Biochemist: The target is an NYN domain-containing protein from Halothiobacillus, possibly just one domain of it: MIVQAVWVDLAALFDFQPDDKLVLFPDALDAFEQWRALELKVVGITADVRRYGSRLSSVFDETFVVIDRPLPQWRQMETWLDLAQEMAVSPEQIVFITSTPMLMSFARRAGLRTVGVLRDPHTMAVLDGYWVDSLTDIDWQDPRFFE

The starting binder is an antibody Fv, with its heavy chain (HC) and light chain (LC) each numbered sequentially: VH: EVQLVQSGAEVKKPGASVKVSCKASGYTFTSSRIYWVRQAPGQGLEWIGEITPLRGRTNFNEKFKSRATLTVDTSTSTAYLELSSLRSEDTAVYYCARTGGSGYWGQGTLVTVSS VL: DIQMTQSPSSLSASVGDRVTITCKASQNVGLWLAWFQQKPGKAPKGLIRSASYLESGVPSRFSGSGSGTDFTLTISSLQPEDFATYYCQQLSNRPYTFGQGTKVEIK

Computed backbone of the complex, before any changes:
């Protein structure tokens, strides 16, 4: 597998419920274990780490690296490329996972492989690319992850 | 409150085995990996290995792989390190640590190996 | 195995001093670096994860920086409770190796 890293949008891992509860999506822990079993470097990205408080450290260990950049920076191709270089990986060695079609398109333009996860029913009408219902449905044997 | 409470000090002869327990409380035991780390007297820290309680998957520092066994009992929220074929250089304080955040280490278990 | 080398091995400092400890990895570890504090007879305590993120409850006088192979822990104004041994640990590749430690002593 050419893929060396998973970069995951933190919004794809945590459900912001209407009653001000922040809970982990049911598939998140199993997905993290799967990625670690594949020896993938795991990076969580966000536009505002403060939204998650201490929940990140209570759920994910120190092998889960967190990157916090303001949303306008994620629109810039250079942000993705510079981070990839800092981590000594090329963009094609990264699978970016998000529930947000706009972020998916930014990462794709920078050359990252992308997977969408359906978290909001309103996103179904505009989907382009590879989308799954659950993080554990990603087929890591798919040829798109080999070359 | 997260707590990791380890079993008491052990004195062993060369060639014996030791089994250190680490009882976790204050969090969902299956949500985090348990690391095992040791520290010889006056020395630095050495990573021994890890176990994922959810699936029992282990990874070891190759130095210990042939002699170390990591297990969990999810019904008691307890992790175990067993180290066999003990040598005098295995004399150390053995720590369990839940990954993530400050203060998630056990109190340590002194294992003394002497003839 | 990735070798982690800390500098200095020990230092003497006064309360109020700015203290800088460096950690160098033998290969690129990206941002997969944590810092720990250990006082005599105690278990280590996590200070920083992901090279620069302060753990909960850690005073803001502690900061971390760096990426790749070169990392720095800084204490902006040393306090009496900060006299301890400090360790870095890489979490990029197994085994997750530690630096040899930096002892910070009262001058």
């Amino acid at each position: 597998m050419i893929v060396q890293a998973v970069w995951v949008d933190l919004a794809a891992l945590f459900d912001f419920q209407p009653d001000d509860k922040l809970v982990l999506f049911p598939d998140a822990l199993d997905a993290f274990e799967q990625w670690r079993a594949l020896e993938l470097k795991v990076v969580g990205i966000t536009a505002d780490v403060r939204r998650y408080g201490s929940r990140l450290s209570s759920v994910f260990d120190e092998t889960f690296v967190v990157i916090d950049r303001p949303l306008p920076q994620w629109r810039q191709m250079e942000t993705w490329l510079d981070l990839a270089q800092e981590m000594a990986v090329s963009p094609e060695q990264i699978v970016f996972i998000t529930s947000t079609p706009m972020l998916m398109s930014f990462a794709r333009r920078a050359g990252l492989r992308t997977v969408g996860v359906l978290r909001d029913p309103h996103t179904m009408a505009v989907l382009d690319g590879y989308w799954v219902d659950s993080l554990t449905d990603i087929d890591w044997q798919d040829p798109r992850f080999f070359e | 409150e997260v707590q990791l409470v380890q079993s008491g000090a052990e004195v062993k002869k060369p060639g014996a085995s030791v089994k250190v327990s680490c009882k976790a409380s204050g969090y969902t035991f299956t949500s985090s990996r348990i690391y095992w780390v040791r520290q010889a007297p006056g020395q630095g820290l050495e990573w021994i290995g890890e176990i994922t309680p959810l699936r029992g998957r282990t990874n070891f520092n190759e130095k210990f792989k042939s002699r170390a066994t990591l297990t969990v009992d999810t019904s008691t929220s307890t992790a175990y390190l067993e180290l066999s074929s003990l040598r005098s250089e295995d004399t150390a304080v053995y720590y369990c640590a839940r990954t993530g955040g400050s203060g998630y280490w056990g109190q340590g278990t002194l294992v003394t190996v002497s003839s | 195995d990735i070798q982690m080398t800390q500098s200095p091995s020990s230092l003497s400092a006064s309360v109020g001093d700015r203290v800088t400890i460096t950690c160098k990895a033998s290969q690129n570890v990206g941002l997969w670096l944590a810092w720990f504090q250990q006082k005599p007879g105690k278990a280590p305590k996590g200070l920083i994860r992901s090279a620069s993120y302060l753990e909960s409850g850690v005073p803001s006088r502690f900061s971390g920086s760096g990426s790749g192979t070169d990392f720095t822990l800084t204490i902006s104004s040393l306090q009496p409770e900060d006299f301890a041994t400090y360790y870095c640990q890489q979490l990029s590749n197994r085994p997750y190796t530690f630096g040899q430690g930096t002892k910070v002593e009262i001058k």

Where do they meet?

Structural biologist: The HC faces a target helix bearing Asp30, Glu33 and Arg36. Both chains reach the loop containing Asp61 and Glu62, and the LC covers a greasy patch around Val65, Ile67 and Met87. All structures and outcomes here are computed, with no experiment to confirm binding. Residues I mention without HC or LC are the target's.

Biochemist: What does HC glycine 100 to arginine, in CDR-H3, do?

Structural biologist: It scores far below the start. Glycine's backbone hydrogen-bonds to Glu62. Arginine gives that up, lying along Ser57 through Asp61 and bonding to the backbone of Val59 and Phe60. Despite the added contact, a long side chain may disturb how the loops fit together.

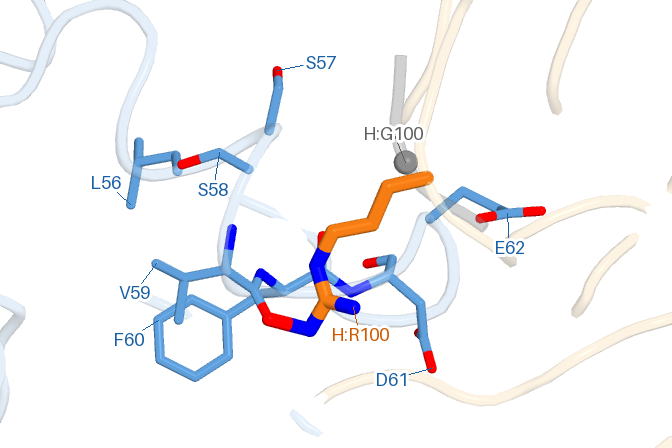
HC glycine 100 to arginine beside target Leu56 through Glu62, with the old side chain gray, the new one orange and target residues blue. Only one of the repeated predictions is pictured each time, with dashes for its possible hydrogen bonds; the text goes by what most predictions agree on, which may be fewer bonds.

Biochemist: And HC arginine 57 to glutamine, in CDR-H2?

Structural biologist: This scores above the start and becomes the running best. Arginine forms a salt bridge with Glu33 and rests on Ala37, whereas glutamine makes no lasting contact. The contacts don't explain the gain.

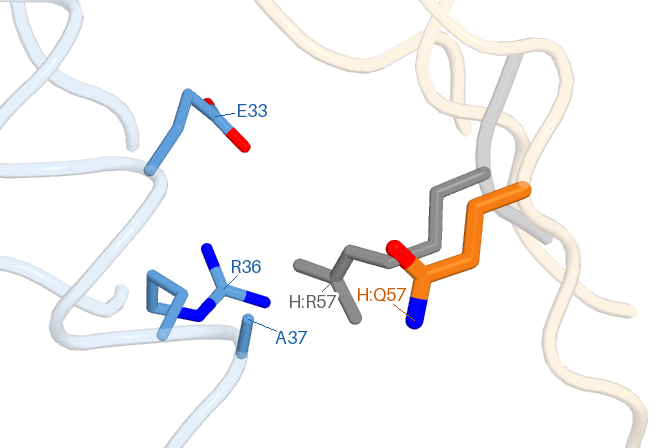
HC arginine 57 to glutamine, with target Glu33, Arg36 and Ala37.

Biochemist: What about HC serine 31 to leucine, in CDR-H1?

Structural biologist: It scores below the running best and is dropped. Serine only grazes Leu29, Glu33 and Val59, while leucine settles against Leu29. That hydrophobic pairing may not repay placing a greasy group at the interface's edge.

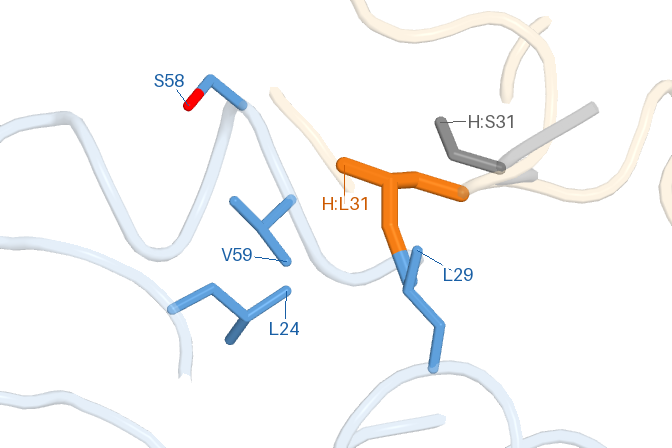
HC serine 31 to leucine, with target Leu24, Leu29, Ser58 and Val59.

Biochemist: Suppose we change LC leucine 31 to phenylalanine, in CDR-L1.

Structural biologist: The mutation scores above the running best and is kept. Phenylalanine retains leucine's contacts with Val65, Ile67 and Met87 and also reaches Leu83 and Glu86. The larger ring probably fills this mostly hydrophobic patch more completely.

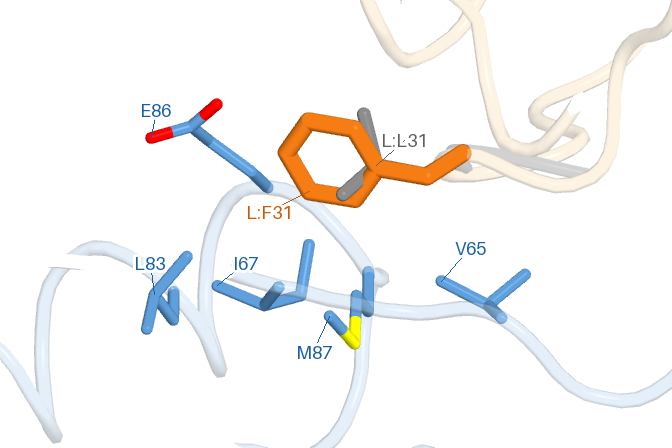
LC leucine 31 to phenylalanine, with target Val65, Ile67, Leu83, Glu86 and Met87.

Biochemist: And LC phenylalanine 31 to valine?

Structural biologist: Valine scores far below, so phenylalanine stays. The complex can no longer be placed with confidence, leaving no new contacts to read. Presumably valine is too short to span the patch from Val65 to Leu83.

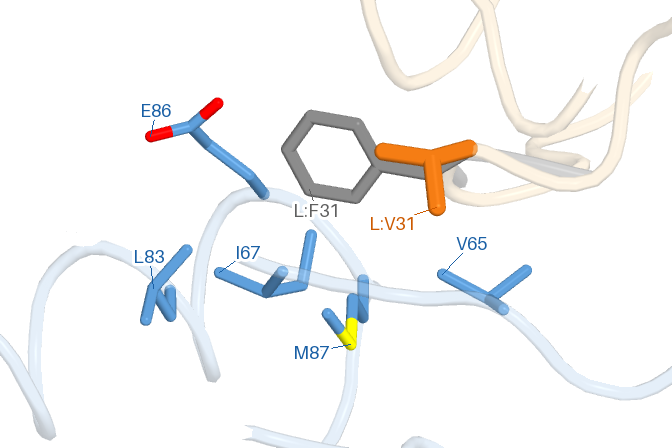
LC phenylalanine 31 to valine, overlaid on the earlier pose, with target Val65, Ile67, Leu83, Glu86 and Met87.

Biochemist: How does a trial combining HC serine 31 to aspartate, serine 32 to glycine, arginine 33 to tyrosine and glutamine 57 to arginine fare?

Structural biologist: Together they score above the running best, and all carry forward. HC Arg33 pairs with Glu33 and Asp61 but crowds the like-charged Arg36. Tyrosine instead lies against Phe32, Arg36 and Asp61 and hydrogen-bonds to Glu33, plausibly easing that repulsion. HC Asp31 meets Leu29, HC Gly32 skims Val59, and the restored HC Arg57 regains Glu33 and Ala37. HC Thr52 and HC Arg55 also come to rest on Glu33. No single mutation can take the credit.

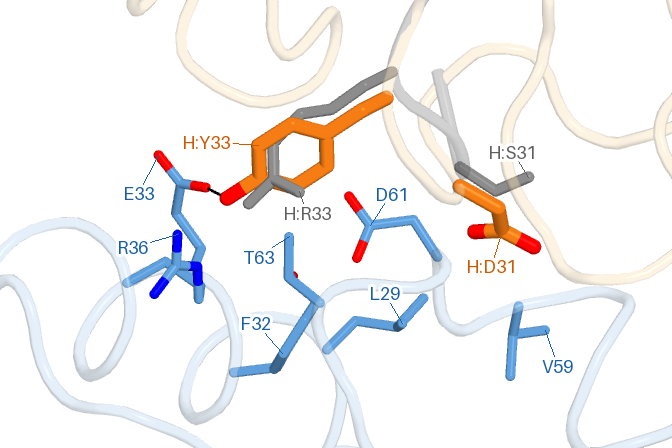
HC arginine 33 to tyrosine and serine 31 to aspartate, with target Leu29, Phe32, Glu33, Arg36 and Asp61.

Biochemist: Take HC arginine 55 to tyrosine, arginine 57 to tyrosine and threonine 99 to serine, with LC tyrosine 96 to tryptophan.

Structural biologist: That set scores far below and is discarded. HC Tyr55 reduces the Asp30 salt bridge to a hydrogen bond, HC Tyr57 loses hold of Glu33, and HC Ser99 still touches Asp61. LC Trp96 keeps Thr63 but loses the bond to Arg36. The links from LC Ser92 to Lys41 and LC Arg94 to Glu39 also go. A thinner polar network is a likely cause, though the blame can't be divided.

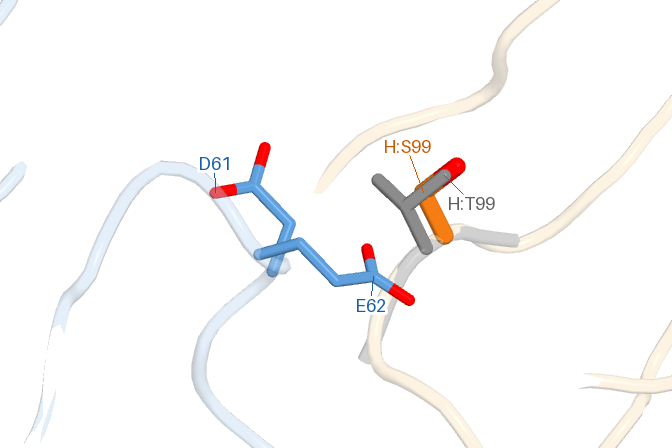
HC threonine 99 to serine, with target Asp61 and Glu62.

Biochemist: What happens with LC tryptophan 32 to tyrosine?

Structural biologist: It scores far below, and tryptophan remains. Tryptophan spreads across Lys41, Val43, Thr63, Val65 and Met87, bonding to the Thr63 backbone. Tyrosine loses Val43 and bonds to the Val42 backbone instead. Farther off, HC Tyr33 loses Glu33 and Asp61, and LC Arg94 loses Glu39, suggesting that the broader ring helps seat the whole Fv.

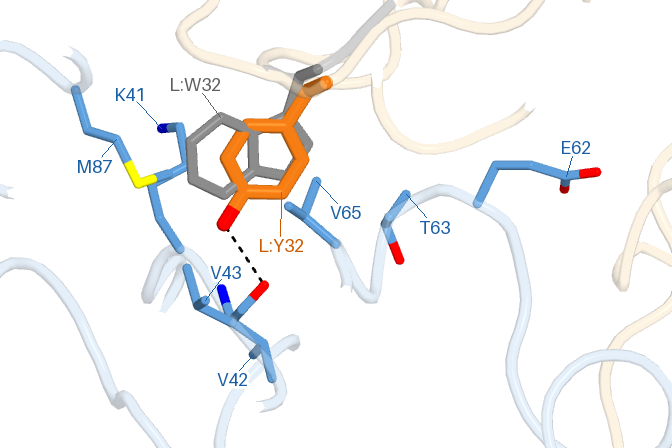
LC tryptophan 32 to tyrosine, with target Lys41, Val42, Val43, Thr63, Val65 and Met87.

Biochemist: And HC tyrosine 33 to lysine?

Structural biologist: Lysine scores below the running best and isn't kept. It gains a salt bridge to Asp61 but gives up Phe32 and Glu33 and puts positive charge near Arg36 again. HC Tyr35 also loses its bond to Asp61, and HC Asp31 leaves Leu29. This mixed-charge spot seems to prefer a neutral ring with a hydroxyl.

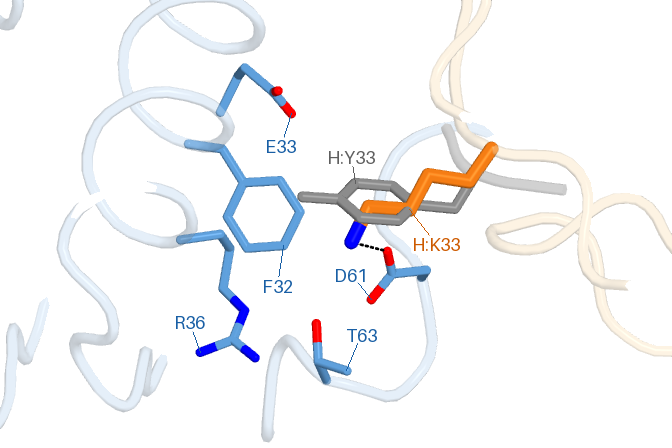
HC tyrosine 33 to lysine, with target Phe32, Glu33, Arg36 and Asp61.

Biochemist: What of HC glycine 32 to proline, tyrosine 33 to tryptophan and tyrosine 35 to isoleucine, plus LC phenylalanine 31 to arginine?

Structural biologist: The combination scores far below, so none survives. No reliable arrangement of the complex emerges. The mutations stiffen CDR-H1, remove the tyrosines that bond to Glu33 and Asp61, and bring charge to the hydrophobic patch. Any of these could be responsible.

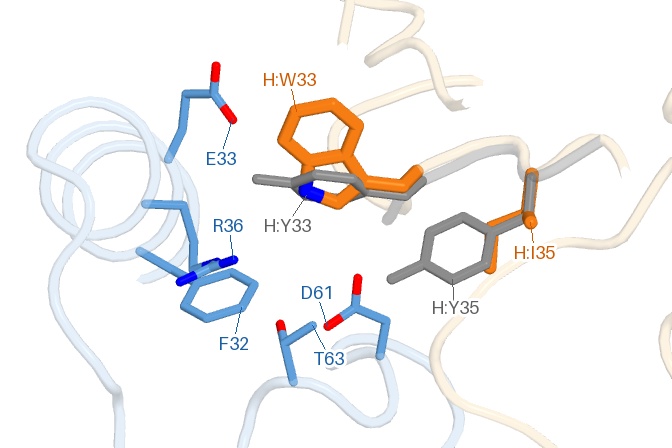
HC tyrosine 33 to tryptophan and tyrosine 35 to isoleucine, overlaid on the earlier pose, with target Phe32, Glu33, Arg36 and Asp61.

Biochemist: How about HC threonine 99 to histidine?

Structural biologist: It scores level with the running best, which keeps threonine. Histidine holds threonine's Asp61 contact, adds Val59 and Phe60, and bonds to the backbone of Ser58 and Val59. HC Tyr33 slips off Asp61, and the added contacts bring no net benefit.

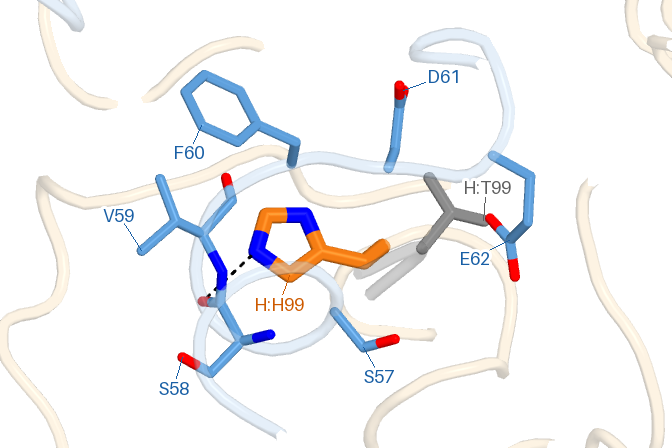
HC threonine 99 to histidine, with target Ser57 through Glu62.

Biochemist: And LC tyrosine 53 to isoleucine, in CDR-L2?

Structural biologist: The scores are about even, so tyrosine stays. By now it only brushes Val49, and isoleucine brushes Val49 and Val66. Such a peripheral position probably contributes little either way.

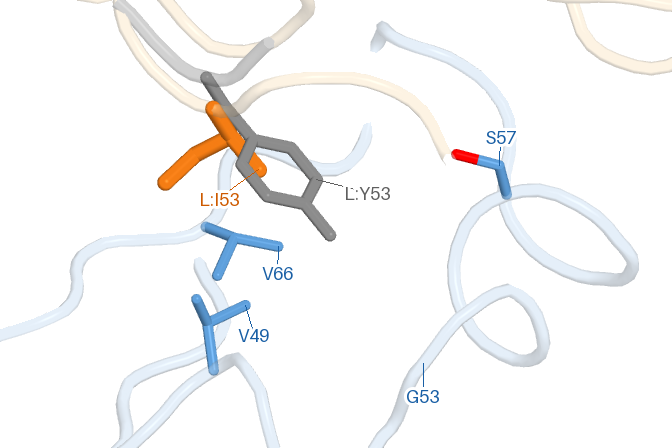
LC tyrosine 53 to isoleucine, with target Val49, Gly53, Ser57 and Val66.

Biochemist: What does LC leucine 91 to tryptophan, in CDR-L3, do?

Structural biologist: It scores much the same and isn't adopted. Both side chains lie on Glu62 and Thr63, so the extra bulk finds no new partner. HC Arg55 loses its Asp30 bridge and HC Tyr33 leaves Asp61, perhaps offset by less repulsion between HC Glu50 and Asp61.

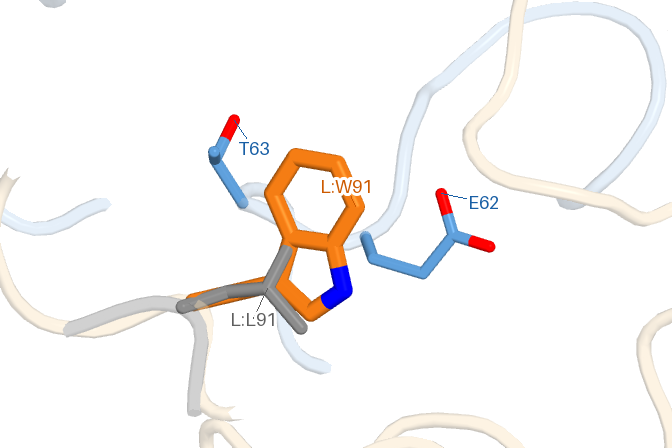
LC leucine 91 to tryptophan, with target Glu62 and Thr63.

Biochemist: What about HC glycine 100 to proline?

Structural biologist: Proline scores below, and glycine stays. In this design glycine lightly touches Ser57, Phe60, Asp61 and Glu62, while proline grazes only Glu62. Taken with the arginine trial, this suggests the turn needs glycine's small size or flexibility.

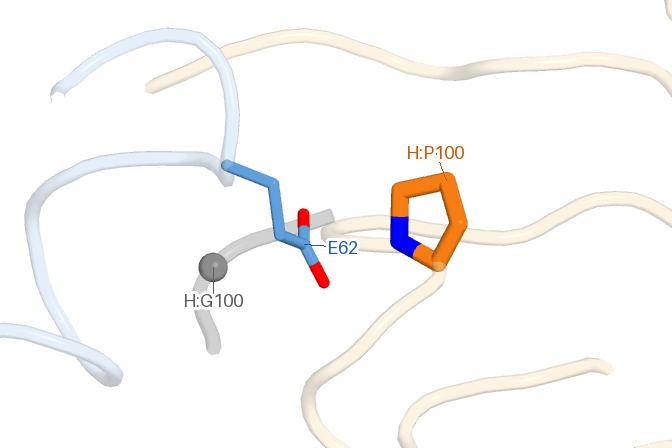
HC glycine 100 to proline, with the old binder overlaid on the new pose, beside target Glu62.

Biochemist: And HC arginine 55 to leucine?

Structural biologist: That scores far below and is rejected. Leucine still leans on Glu33 but cannot form the Asp30 salt bridge, and LC Ser92 loses its bond to Lys41. A greasy group probably suits this acidic stretch poorly. The bridge alone may not explain it, since the LC Trp91 variant loses it at no net cost.

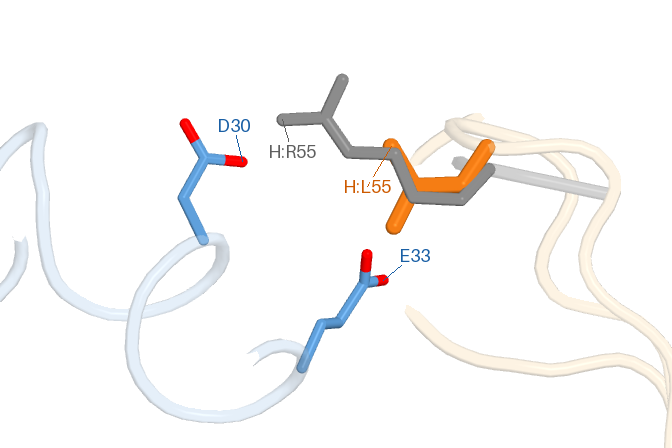
HC arginine 55 to leucine, with target Asp30 and Glu33.

Biochemist: How does LC serine 92 to asparagine fare?

Structural biologist: It scores on a par with the running best, so serine remains. Both hydrogen-bond to Lys41 through their own backbone, which is probably why the side chain matters little.

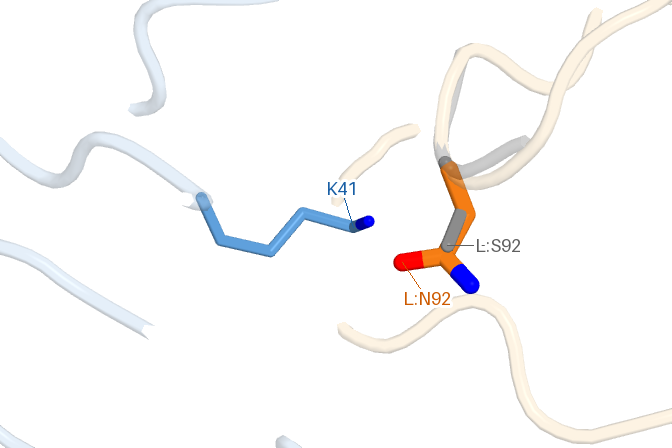
LC serine 92 to asparagine, with target Lys41.

Biochemist: Which design is best overall?

Structural biologist: The one with HC Asp31, Gly32 and Tyr33 and LC Phe31, with HC Arg57 back as it began. It scores far above the start, and its predicted interface is confident: VH: EVQLVQSGAEVKKPGASVKVSCKASGYTFTDGYIYWVRQAPGQGLEWIGEITPLRGRTNFNEKFKSRATLTVDTSTSTAYLELSSLRSEDTAVYYCARTGGSGYWGQGTLVTVSS VL: DIQMTQSPSSLSASVGDRVTITCKASQNVGFWLAWFQQKPGKAPKGLIRSASYLESGVPSRFSGSGSGTDFTLTISSLQPEDFATYYCQQLSNRPYTFGQGTKVEIK

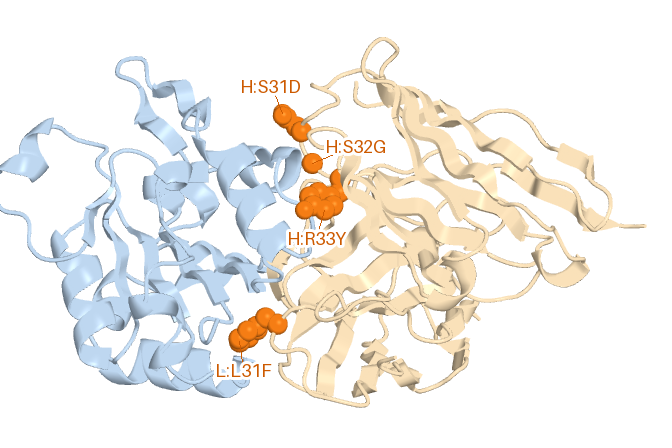
The whole final complex, with the target pale blue, the binder pale orange and side chains that differ from the start as orange spheres.

Biochemist: So what does this target want from a binder?

Structural biologist: The predictions favor large aromatics on the hydrophobic patch: LC Phe31 over Val65, Ile67, Leu83 and Met87, and LC Trp32 beside it. On the helix they favor neutral HC Tyr33 among Phe32, Glu33 and Arg36, and positive HC Arg55 by Asp30. The case for HC Arg57 is mixed. Against the acidic loop they favor small, flexible HC Gly100. LC Arg49 gripping that loop's backbone is a further modelled contact, though never varied.

The tested swaps at HC 99 and LC 53, 91 and 92 make little difference. The predictions argue against shrinking the LC aromatics, lysine at HC 33, leucine at HC 31 or 55, and bulk or rigidity at HC 100. More contacts alone do not guarantee better predicted binding.